Changing a nanobody against a pyridoxamine 5'-phosphate oxidase domain protein

The starting design is a nanobody (VHH) with no well-defined way of sitting on its target, a pyridoxamine 5'-phosphate oxidase N-terminal domain-containing protein from the Terrabacteria group. All structures and shifts in binding described here are computational predictions, not experimental observations.

Target sequence: MSDCDPVAEIGPFSDSGADVIPWPIALRELEQARLFWLSTVRPDGRPHVTPLLAVWTGGALYFATGDQERKARNLRTNDHCVMTTGTNVLDGIDITIEGRAELVCDPAERSTTADAYESKYGDLLTSSDGTWYGLGDAIRSGKVLLYRIDPEVGFAFGKGETYSQIRYRFQR

Starting nanobody: QLQLVESGGGLVQAGGSLRLSCTASGSTIITGWFRQGPGKEREFVAYILRLMGFSYYADSVKGRFTISRDNAKNTLYLQMNSLKSEDTAVYYCAAKAFSDVRKTVWGKGTRVTVSS

Folding the sequences together gives this model.
Amino acid sequence: MSDCDPVAEIGPFSDSGADVIPWPIALRELEQARLFWLSTVRPDGRPHVTPLLAVWTGGALYFATGDQERKARNLRTNDHCVMTTGTNVLDGIDITIEGRAELVCDPAERSTTADAYESKYGDLLTSSDGTWYGLGDAIRSGKVLLYRIDPEVGFAFGKGETYSQIRYRFQR
Amino acid sequence: QLQLVESGGGLVQAGGSLRLSCTASGSTIITGWFRQGPGKEREFVAYILRLMGFSYYADSVKGRFTISRDNAKNTLYLQMNSLKSEDTAVYYCAAKAFSDVRKTVWGKGTRVTVSS
């Protein structure tokens, strides 16, 4: 999948005079966000949403899960999903990334992603009195499922003095 | 104000089993077990990261120890099977609270002695 930036387009519900949020700004939010919500679809069509930790690397979002979790079961029958993060206040930028989740089997890709997780969440998994390790090793070894979401469409919602709604279209 | 209380330690013969318990007074994002053997530094044993449904184990205990959680009782368990003399240690429960993920809270420990 290409690393090309998506085409950004200001949406019609934006305030008059609102500017496009350039993709690099939205990407920085995705890279810095600590908590995400993943939406998946049950076999009977009912939505499922759960919080999780995620990383952006190589032009895609990644998350890890145990194979018996509801989200993993849902993705086996319907690979459409949405990853969302936001500020949970009436300020800042909320982001949604729509795409399909694909299981990562390649050891090099698993290792790159494990490194990204360790870099982003190391402070959660490390203590001055001992090290809380293992998520990276579990990803590298295949003890957890690793999914890649190739983005198809994204949205950014800028909140505050000016409201903006931006659509990002990712090239295939 | 997160407090952790361990129980279940004791004396057991090599090859035997014990189950340790740790009850938390509040909500935790990551909870786990560490241990400190005689004359040794504290070392990691196992943990659960709740948001990902993920458990991780030190290599020295993989396949022998199982960590699990009873959410209704807010209690973490460590099932220790096939115990060896080198598992002799004080076992500490540790957790990070949602309110301050940079701070680790420790229990007082429970002693496990494995005799040959």
């Amino acid at each position: 999948m290409s690393d090309c930036d998506p085409v950004a387009e200001i949406g019609p519900f934006s305030d008059s005079g609102a500017d496009v949020i350039p993709w690099p700004i939205a990407l920085r939010e995705l890279e810095q966000a600590r908590l995400f919500w993943l939406s998946t679809v049950r076999p009977d069509g009912r939505p499922h949403v759960t919080p999780l930790l995620a990383v952006w690397t190589g032009g895609a979002l990644y998350f890890a899960t145990g194979d018996q979790e509801r989200k993993a079961r849902n993705l086996r029958t319907n690979d459409h999903c949405v990853m969302t993060t936001g500020t949970n206040v009436l300020d800042g930028i909320d982001i949604t990334i729509e795409g399909r989740a694909e299981l990562v089997c390649d050891p090099a890709e698993r290792s790159t992603t494990a490194d990204a997780y360790e870099s982003k969440y190391g402070d959660l998994l490390t203590s001055s009195d001992g090290t809380w390790y293992g998520l990276g090793d579990a990803i590298r070894s295949g003890k957890v499922l690793l999914y890649r979401i190739d983005p198809e469409v994204g949205f950014a919602f800028g909140k505050g003095e000016t409201y903006s709604q931006i659509r990002y279209r990712f090239q295939r | 104000q997160l407090q952790l209380v361990e129980s279940g330690g004791g004396l057991v013969q090599a090859g035997g089993s014990l189950r340790l318990s740790c009850t938390a007074s509040g909500s935790t994002i990551i909870t786990g077990w560490f241990r400190q053997g005689p004359g040794k530094e504290r070392e990691f044993v196992a943990y659960i990261l709740r948001l990902m449904g993920f458990s991780y184990y030190a290599d020295s205990v993989k396949g022998r120890f199982t960590i699990s959680r009873d959410n209704a009782k807010n209690t973490l368990y460590l099932q220790m099977n096939s115990l060896k003399s080198e598992d002799t240690a004080v076992y500490y429960c540790a957790a990070k609270a949602f309110s301050d993920v940079r701070k680790t809270v420790w229990g007082k420990g429970t002693r496990v002695t494995v005799s040959s």

Residues are numbered sequentially along each chain, not by an antibody scheme. Every change is in the binder, and each candidate is made from and compared with the baseline, meaning the best design so far.

1. Changing glycine 53 to glutamate and lysine 96 to phenylalanine gives a candidate that ranks worse. It adds a negative charge to the CDR2 loop and trades a positive one in CDR3 for an aromatic ring. Neither version docks reliably, so contacts cannot explain the drop.

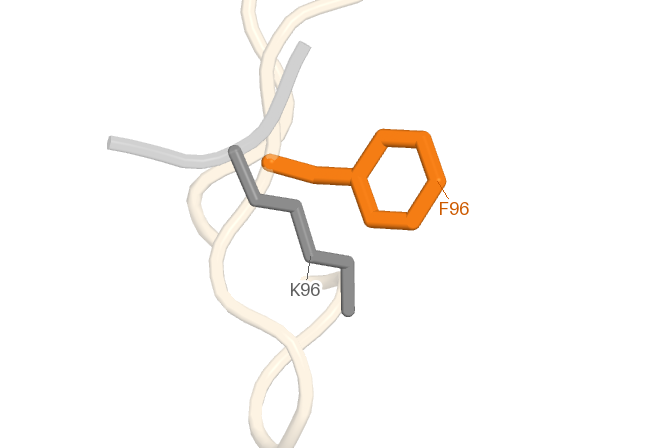
Lysine 96 to phenylalanine, with the old binder laid onto the new pose, the old side chain gray and the new one orange; target residues, blue in close-ups, are too distant to appear here. Each close-up shows one of several predicted models, with close polar atoms joined by dashes; only those that persist from model to model count as bonds in the text.

2. With tyrosine 47 to aspartate and phenylalanine 54 to methionine, the ranking is essentially unchanged. Two aromatic rings give way to a short acid and a flexible nonpolar chain, but the binder's placement stays uncertain and neither change is kept.

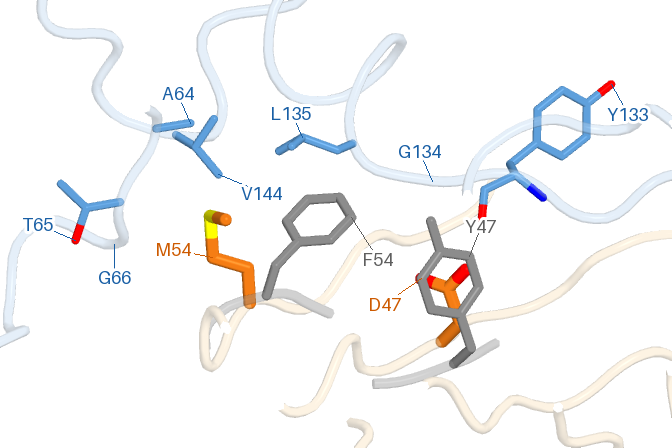
Tyrosine 47 to aspartate and phenylalanine 54 to methionine, with target residues including Ala64, Tyr133, Leu135 and Val144.

3. Isoleucine 29 to leucine plus isoleucine 30 to leucine ranks about level with the baseline. These CDR1 changes move a branch point while preserving size and hydrophobicity, and no dependable pose emerges.

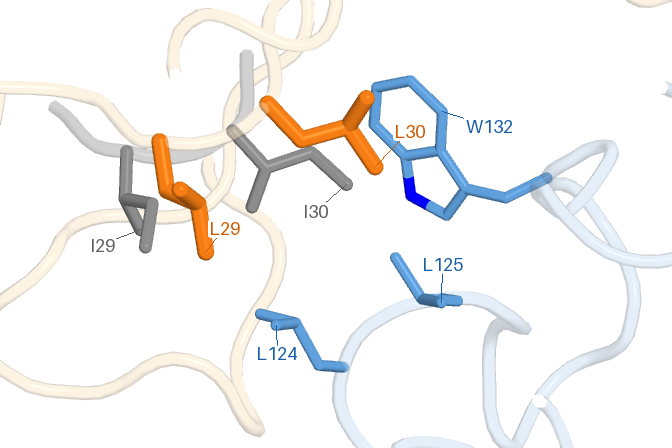
Isoleucines 29 and 30 to leucine, shown with target Leu124, Leu125 and Trp132.

4. Threonine 31 to isoleucine, together with glycine 32 to phenylalanine, makes no appreciable difference to the ranking. The extra hydrophobic bulk does not settle the binder on the target, so the starting design remains the baseline.

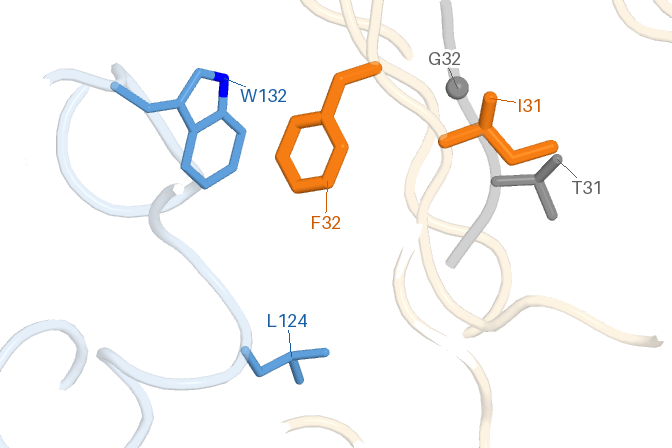
Threonine 31 to isoleucine and glycine 32 to phenylalanine, with target Leu124 and Trp132.

5. The next candidate combines phenylalanine 54 to isoleucine with tyrosine 56 to proline, and the modelled interface improves. A credible pose appears: binder Ile54 rests against target Leu135 and Val144, while Pro56 lies on target Gly134. A branched aliphatic chain plausibly suits that nonpolar patch, and a compact proline can approach a glycine closely. This comparison cannot divide the credit, and both changes carry forward.

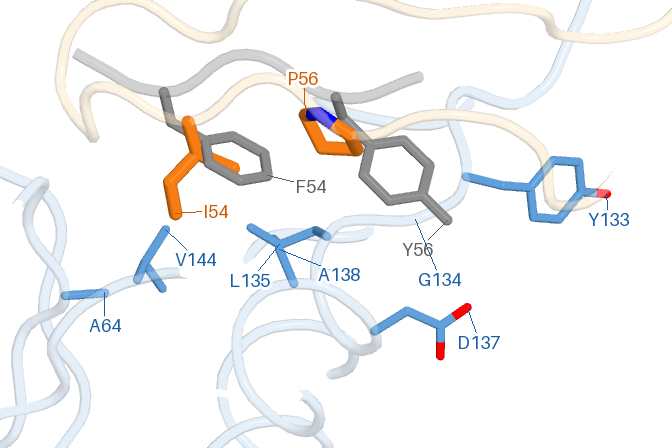
Phenylalanine 54 to isoleucine and tyrosine 56 to proline, with target residues including Gly134, Leu135, Ala138 and Val144.

6. After isoleucine 54 to valine and alanine 95 to isoleucine, the design ranks far worse. In the baseline, Ile54 reaches target Leu135 and Val144, and Ala95 only grazes target Trp132; the candidate has no reliable placement. Valine may be too short, or isoleucine too bulky at 95, and either could be responsible.

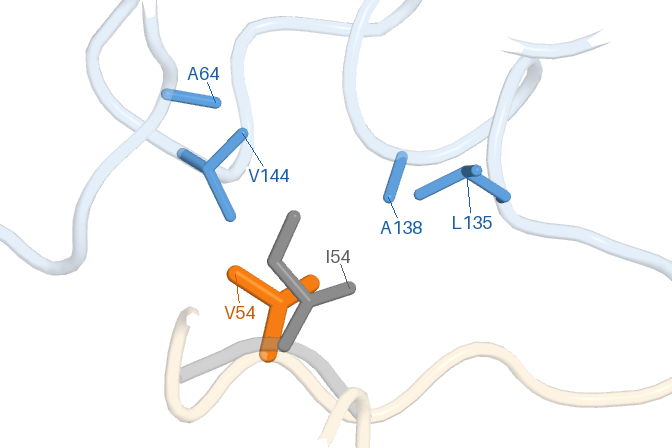
Isoleucine 54 to valine, overlaid on the baseline pose, with target Ala64, Leu135, Ala138 and Val144.

7. When isoleucine 54 to threonine is paired with alanine 94 to valine, the modelled interface deteriorates sharply. The defined pose is lost. Threonine would bring a hydroxyl to the nonpolar patch that Ile54 covers, while valine might crowd target Trp132, against which the small Ala94 sits. The two effects cannot be separated.

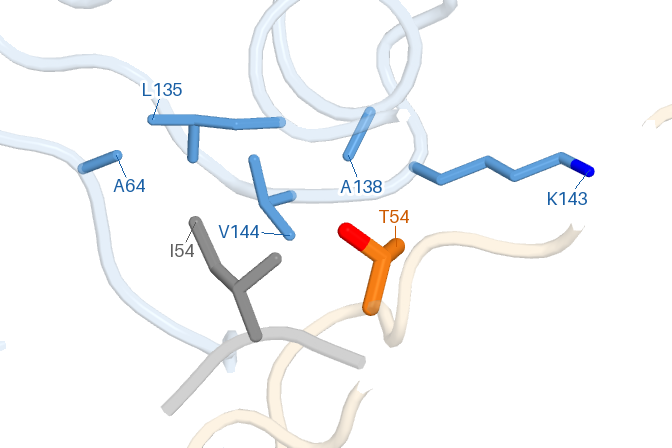
Isoleucine 54 to threonine, overlaid on the baseline pose, with target residues including Leu135, Ala138 and Val144.

8. A candidate carrying aspartate 100 to asparagine and valine 101 to threonine ranks better. The contacts do not show why: position 100 has no persistent partner before or after, and position 101 touches target Leu124 either way. Removing a negative charge might help against a site containing several aspartates, but that is conjecture. Both changes join the baseline.

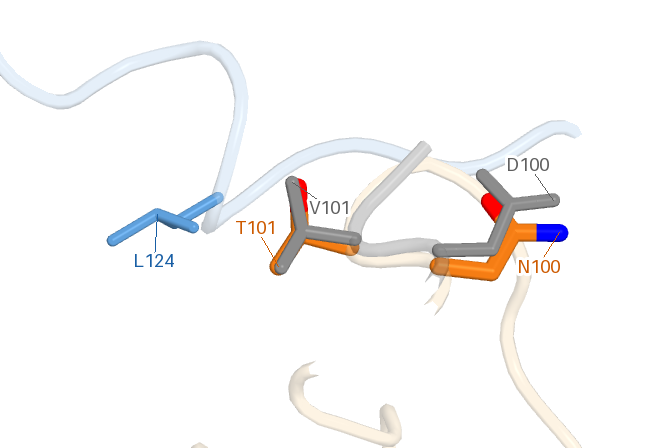
Aspartate 100 to asparagine and valine 101 to threonine, with target Leu124.

9. Lysine 96 to valine, made alone, ranks far worse. Binder Lys96 hydrogen-bonds to the backbone of target Asp123, Leu124 and Thr126, where a helix runs into a loop. Exposed carbonyls in such places are good partners for a lysine's amino group. Valine has neither the reach nor a side-chain donor, and the binder no longer docks convincingly, which suggests that Lys96 is an anchor.

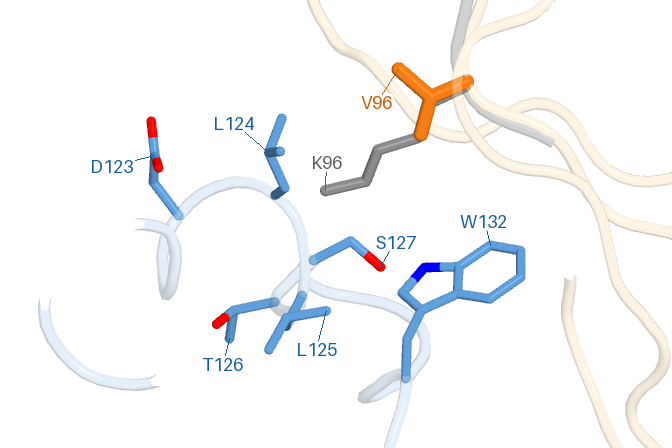
Lysine 96 to valine, overlaid on the baseline pose, with target Asp123 through Ser127 and Trp132.

10. With isoleucine 54 to histidine, the modelled interface deteriorates. His54 still meets target Val144 but loses Leu135, so a flat, polar ring seems a poorer fit here. Binder Tyr47 loses its hydrogen bond to the backbone of target Trp132, and binder Leu51 loses both its packing against target Leu52 and its backbone bond to Leu53. New hydrogen bonds, from the binder's Gly53 backbone to target Glu69 and from Thr101 to target Asp123, apparently do not compensate. Binder Lys62 also ends up near the similarly charged target Lys143.

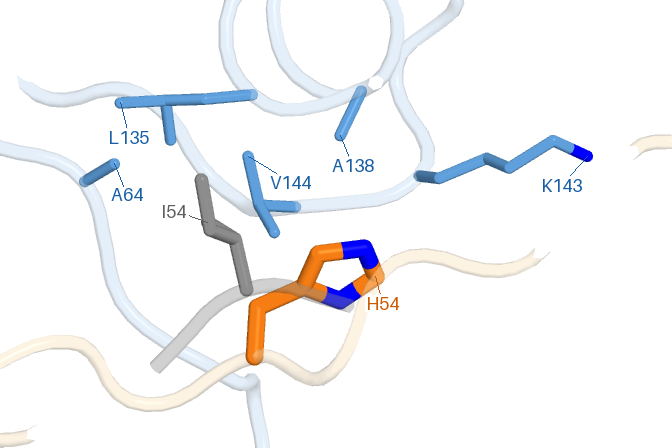
Isoleucine 54 to histidine, with target Ala64, Leu135, Ala138, Lys143 and Val144.

11. Combining glycine 53 to lysine with isoleucine 54 to methionine makes the design rank much worse. The baseline has a backbone hydrogen bond between binder Gly53 and target Gly66, next to the Ile54 contacts, whereas the candidate has no settled pose. The loop may need glycine's conformational freedom, or methionine may fill the patch less snugly; neither idea is tested alone.

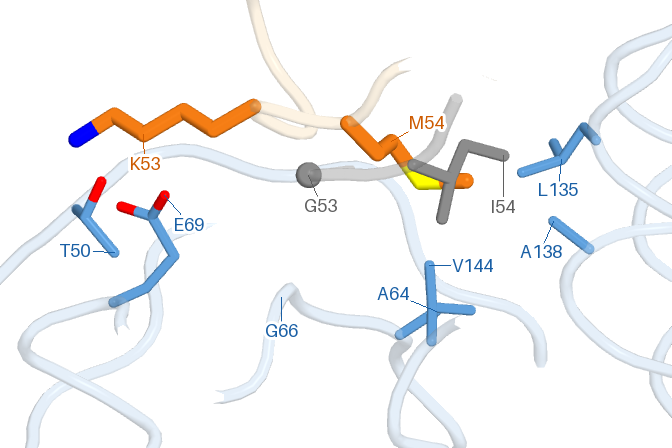
Glycine 53 to lysine and isoleucine 54 to methionine, overlaid on the baseline pose, with target residues including Gly66, Glu69, Leu135 and Val144.

12. Proline 56 to tyrosine restores the starting residue, and the candidate ranks worse. In place of proline's contact with target Gly134, the larger ring touches Tyr133, Ala138 and Lys143. Binder Met52 and Ile54 pick up target Ala64, and Ile54 also meets Thr65, but Tyr47 and Leu51 lose the same interactions as in candidate 10. Tyrosine seems to shift how the loop is seated, which supports a contribution from Pro56 itself.

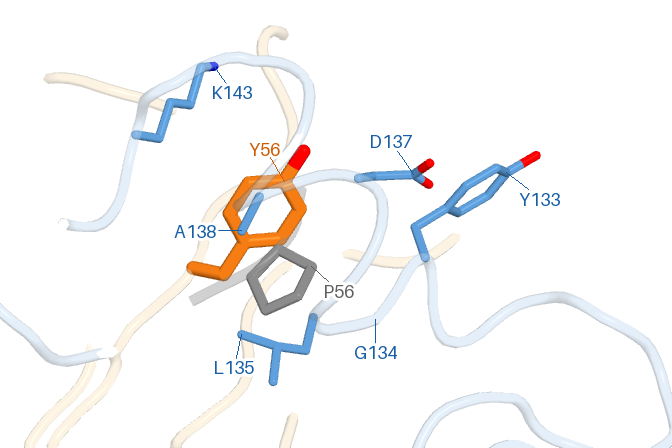
Proline 56 to tyrosine, with target residues including Tyr133, Gly134, Ala138 and Lys143.

13. On changing threonine 104 to asparagine, the modelled interface improves greatly. Thr104 hydrogen-bonds to target Ser127. Asn104 instead bonds to target Asp129, Trp132 and the backbone of Gly130, and also rests against Trp132. Its amide reaches farther and has separate donor and acceptor groups, which probably suits this loop's polar atoms. Elsewhere, binder Ile30 gains contact with target Leu124, and binder Leu49 with target Leu53. This becomes the baseline.

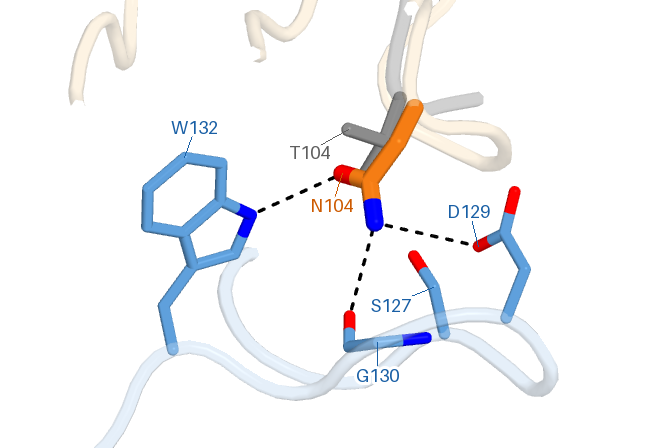
Threonine 104 to asparagine, with target Ser127, Asp129, Gly130 and Trp132.

14. Threonine 31 to arginine with leucine 51 to asparagine ranks far worse. Binder Thr31 merely brushes target Trp132, while Leu51 lies along target Pro51, Leu52 and Leu53 and forms a backbone hydrogen bond with the last. The candidate cannot be placed reliably. Losing leucine's hydrophobic surface is a plausible cause, but so is introducing a long, charged arginine.

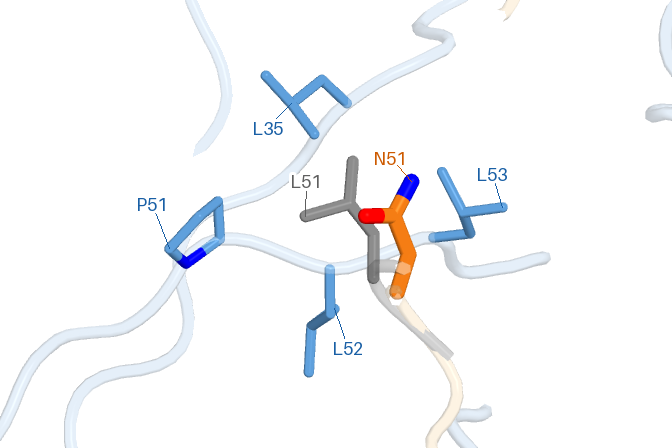
Leucine 51 to asparagine, overlaid on the baseline pose, with target Leu35, Pro51, Leu52 and Leu53.

15. Proline 56 to serine makes the modelled interface deteriorate severely. In this baseline, Pro56 touches target Gly134, Leu135 and Ala138. Serine keeps only the Gly134 packing, although it adds hydrogen bonds to the backbone of target Tyr133 and Gly134. Binder Ile30 also loses target Leu124, and Met52 loses target Ile139. Proline's nonpolar ring and rigidity appear to outweigh both the new bonds and the relief of separating binder Asp59 from target Asp137.

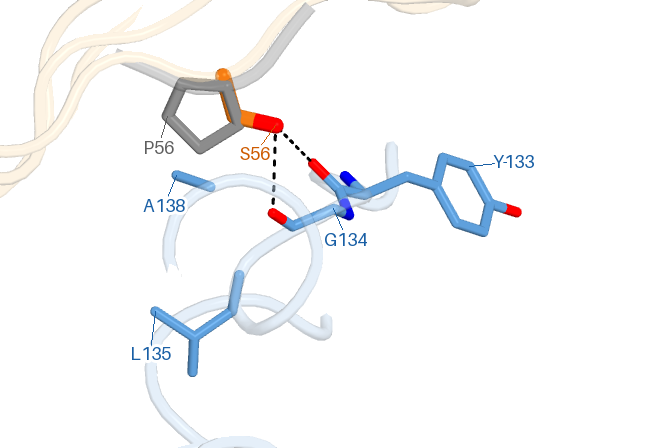
Proline 56 to serine, with target Tyr133, Gly134, Leu135 and Ala138.

16. With isoleucine 30 to leucine and alanine 95 to isoleucine, the candidate ranks much worse. Ile30 sits against target Leu124 and Trp132 in the baseline, with Ala95 at the fringe of that tryptophan; after the changes, the pose is no longer trustworthy. Candidate 6 shares Ile95, making bulk there a suspect, though it is never tried alone. The neutral result with Leu30 in candidate 3 says little, because that baseline has no defined pose to lose.

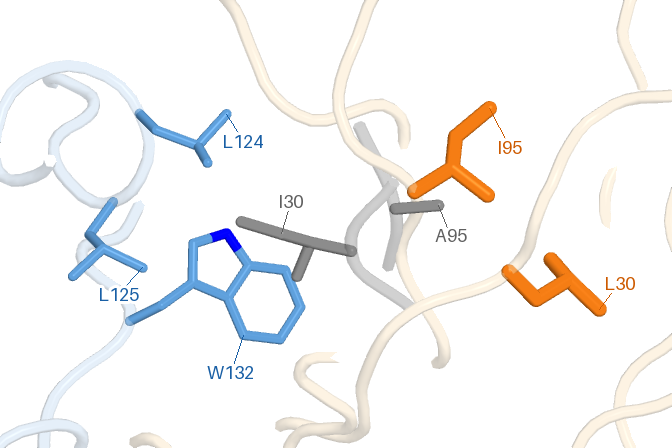
Isoleucine 30 to leucine and alanine 95 to isoleucine, overlaid on the baseline pose, with target Leu124, Leu125 and Trp132.

The best design overall is candidate 13, which ranks far better than the start and has a confidently predicted interface. It carries phenylalanine 54 to isoleucine, tyrosine 56 to proline, aspartate 100 to asparagine, valine 101 to threonine and threonine 104 to asparagine.

Final nanobody: QLQLVESGGGLVQAGGSLRLSCTASGSTIITGWFRQGPGKEREFVAYILRLMGISPYADSVKGRFTISRDNAKNTLYLQMNSLKSEDTAVYYCAAKAFSNTRKNVWGKGTRVTVSS

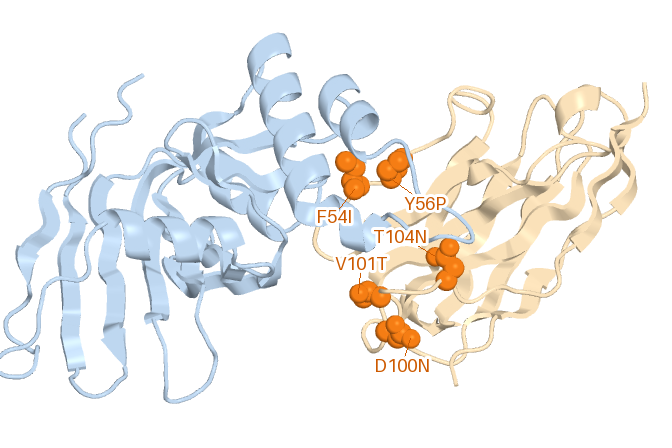
The whole final complex, with the target pale blue, the binder pale orange and side chains that differ from the start as orange spheres.

Against this target, the predictions favor closely fitted nonpolar side chains in and around CDR2. Isoleucine is the preferred residue among those tried at binder position 54, where it covers target Leu135, Ala138, Ile139 and Val144. Proline at 56 lies over target Gly134, Leu135 and Ala138. Binder Met52 extends this surface to target Tyr117, while Leu49 and Leu51 meet the stretch around target Leu53.

The other focus is target Trp132 and its neighbors. Binder Ile30, Phe34, Tyr47 and Ala94 surround the tryptophan, and Ile29, Ile30 and Thr101 cover target Leu124. Here the predictions also favor polar groups with the reach to bond to the target backbone: lysine at 96 for target Leu124 and Thr126, and asparagine at 104 for Gly130, along with the side chains of Asp129 and Trp132. Binder Arg42 and Trp106 add bonds to target Asp129. Asn100 and Thr101 are favored as a pair, for reasons that remain unclear.

The predictions argue against histidine at 54, tyrosine or serine at 56, and valine at 96. More tentatively, since the evidence comes from paired changes, they disfavor other replacements for Ile54, a polar residue at 51, and extra bulk at 53, 94 or 95. New hydrogen bonds alone are a poor guide to predicted binding, because candidates that gain them while giving up existing nonpolar packing rank worse.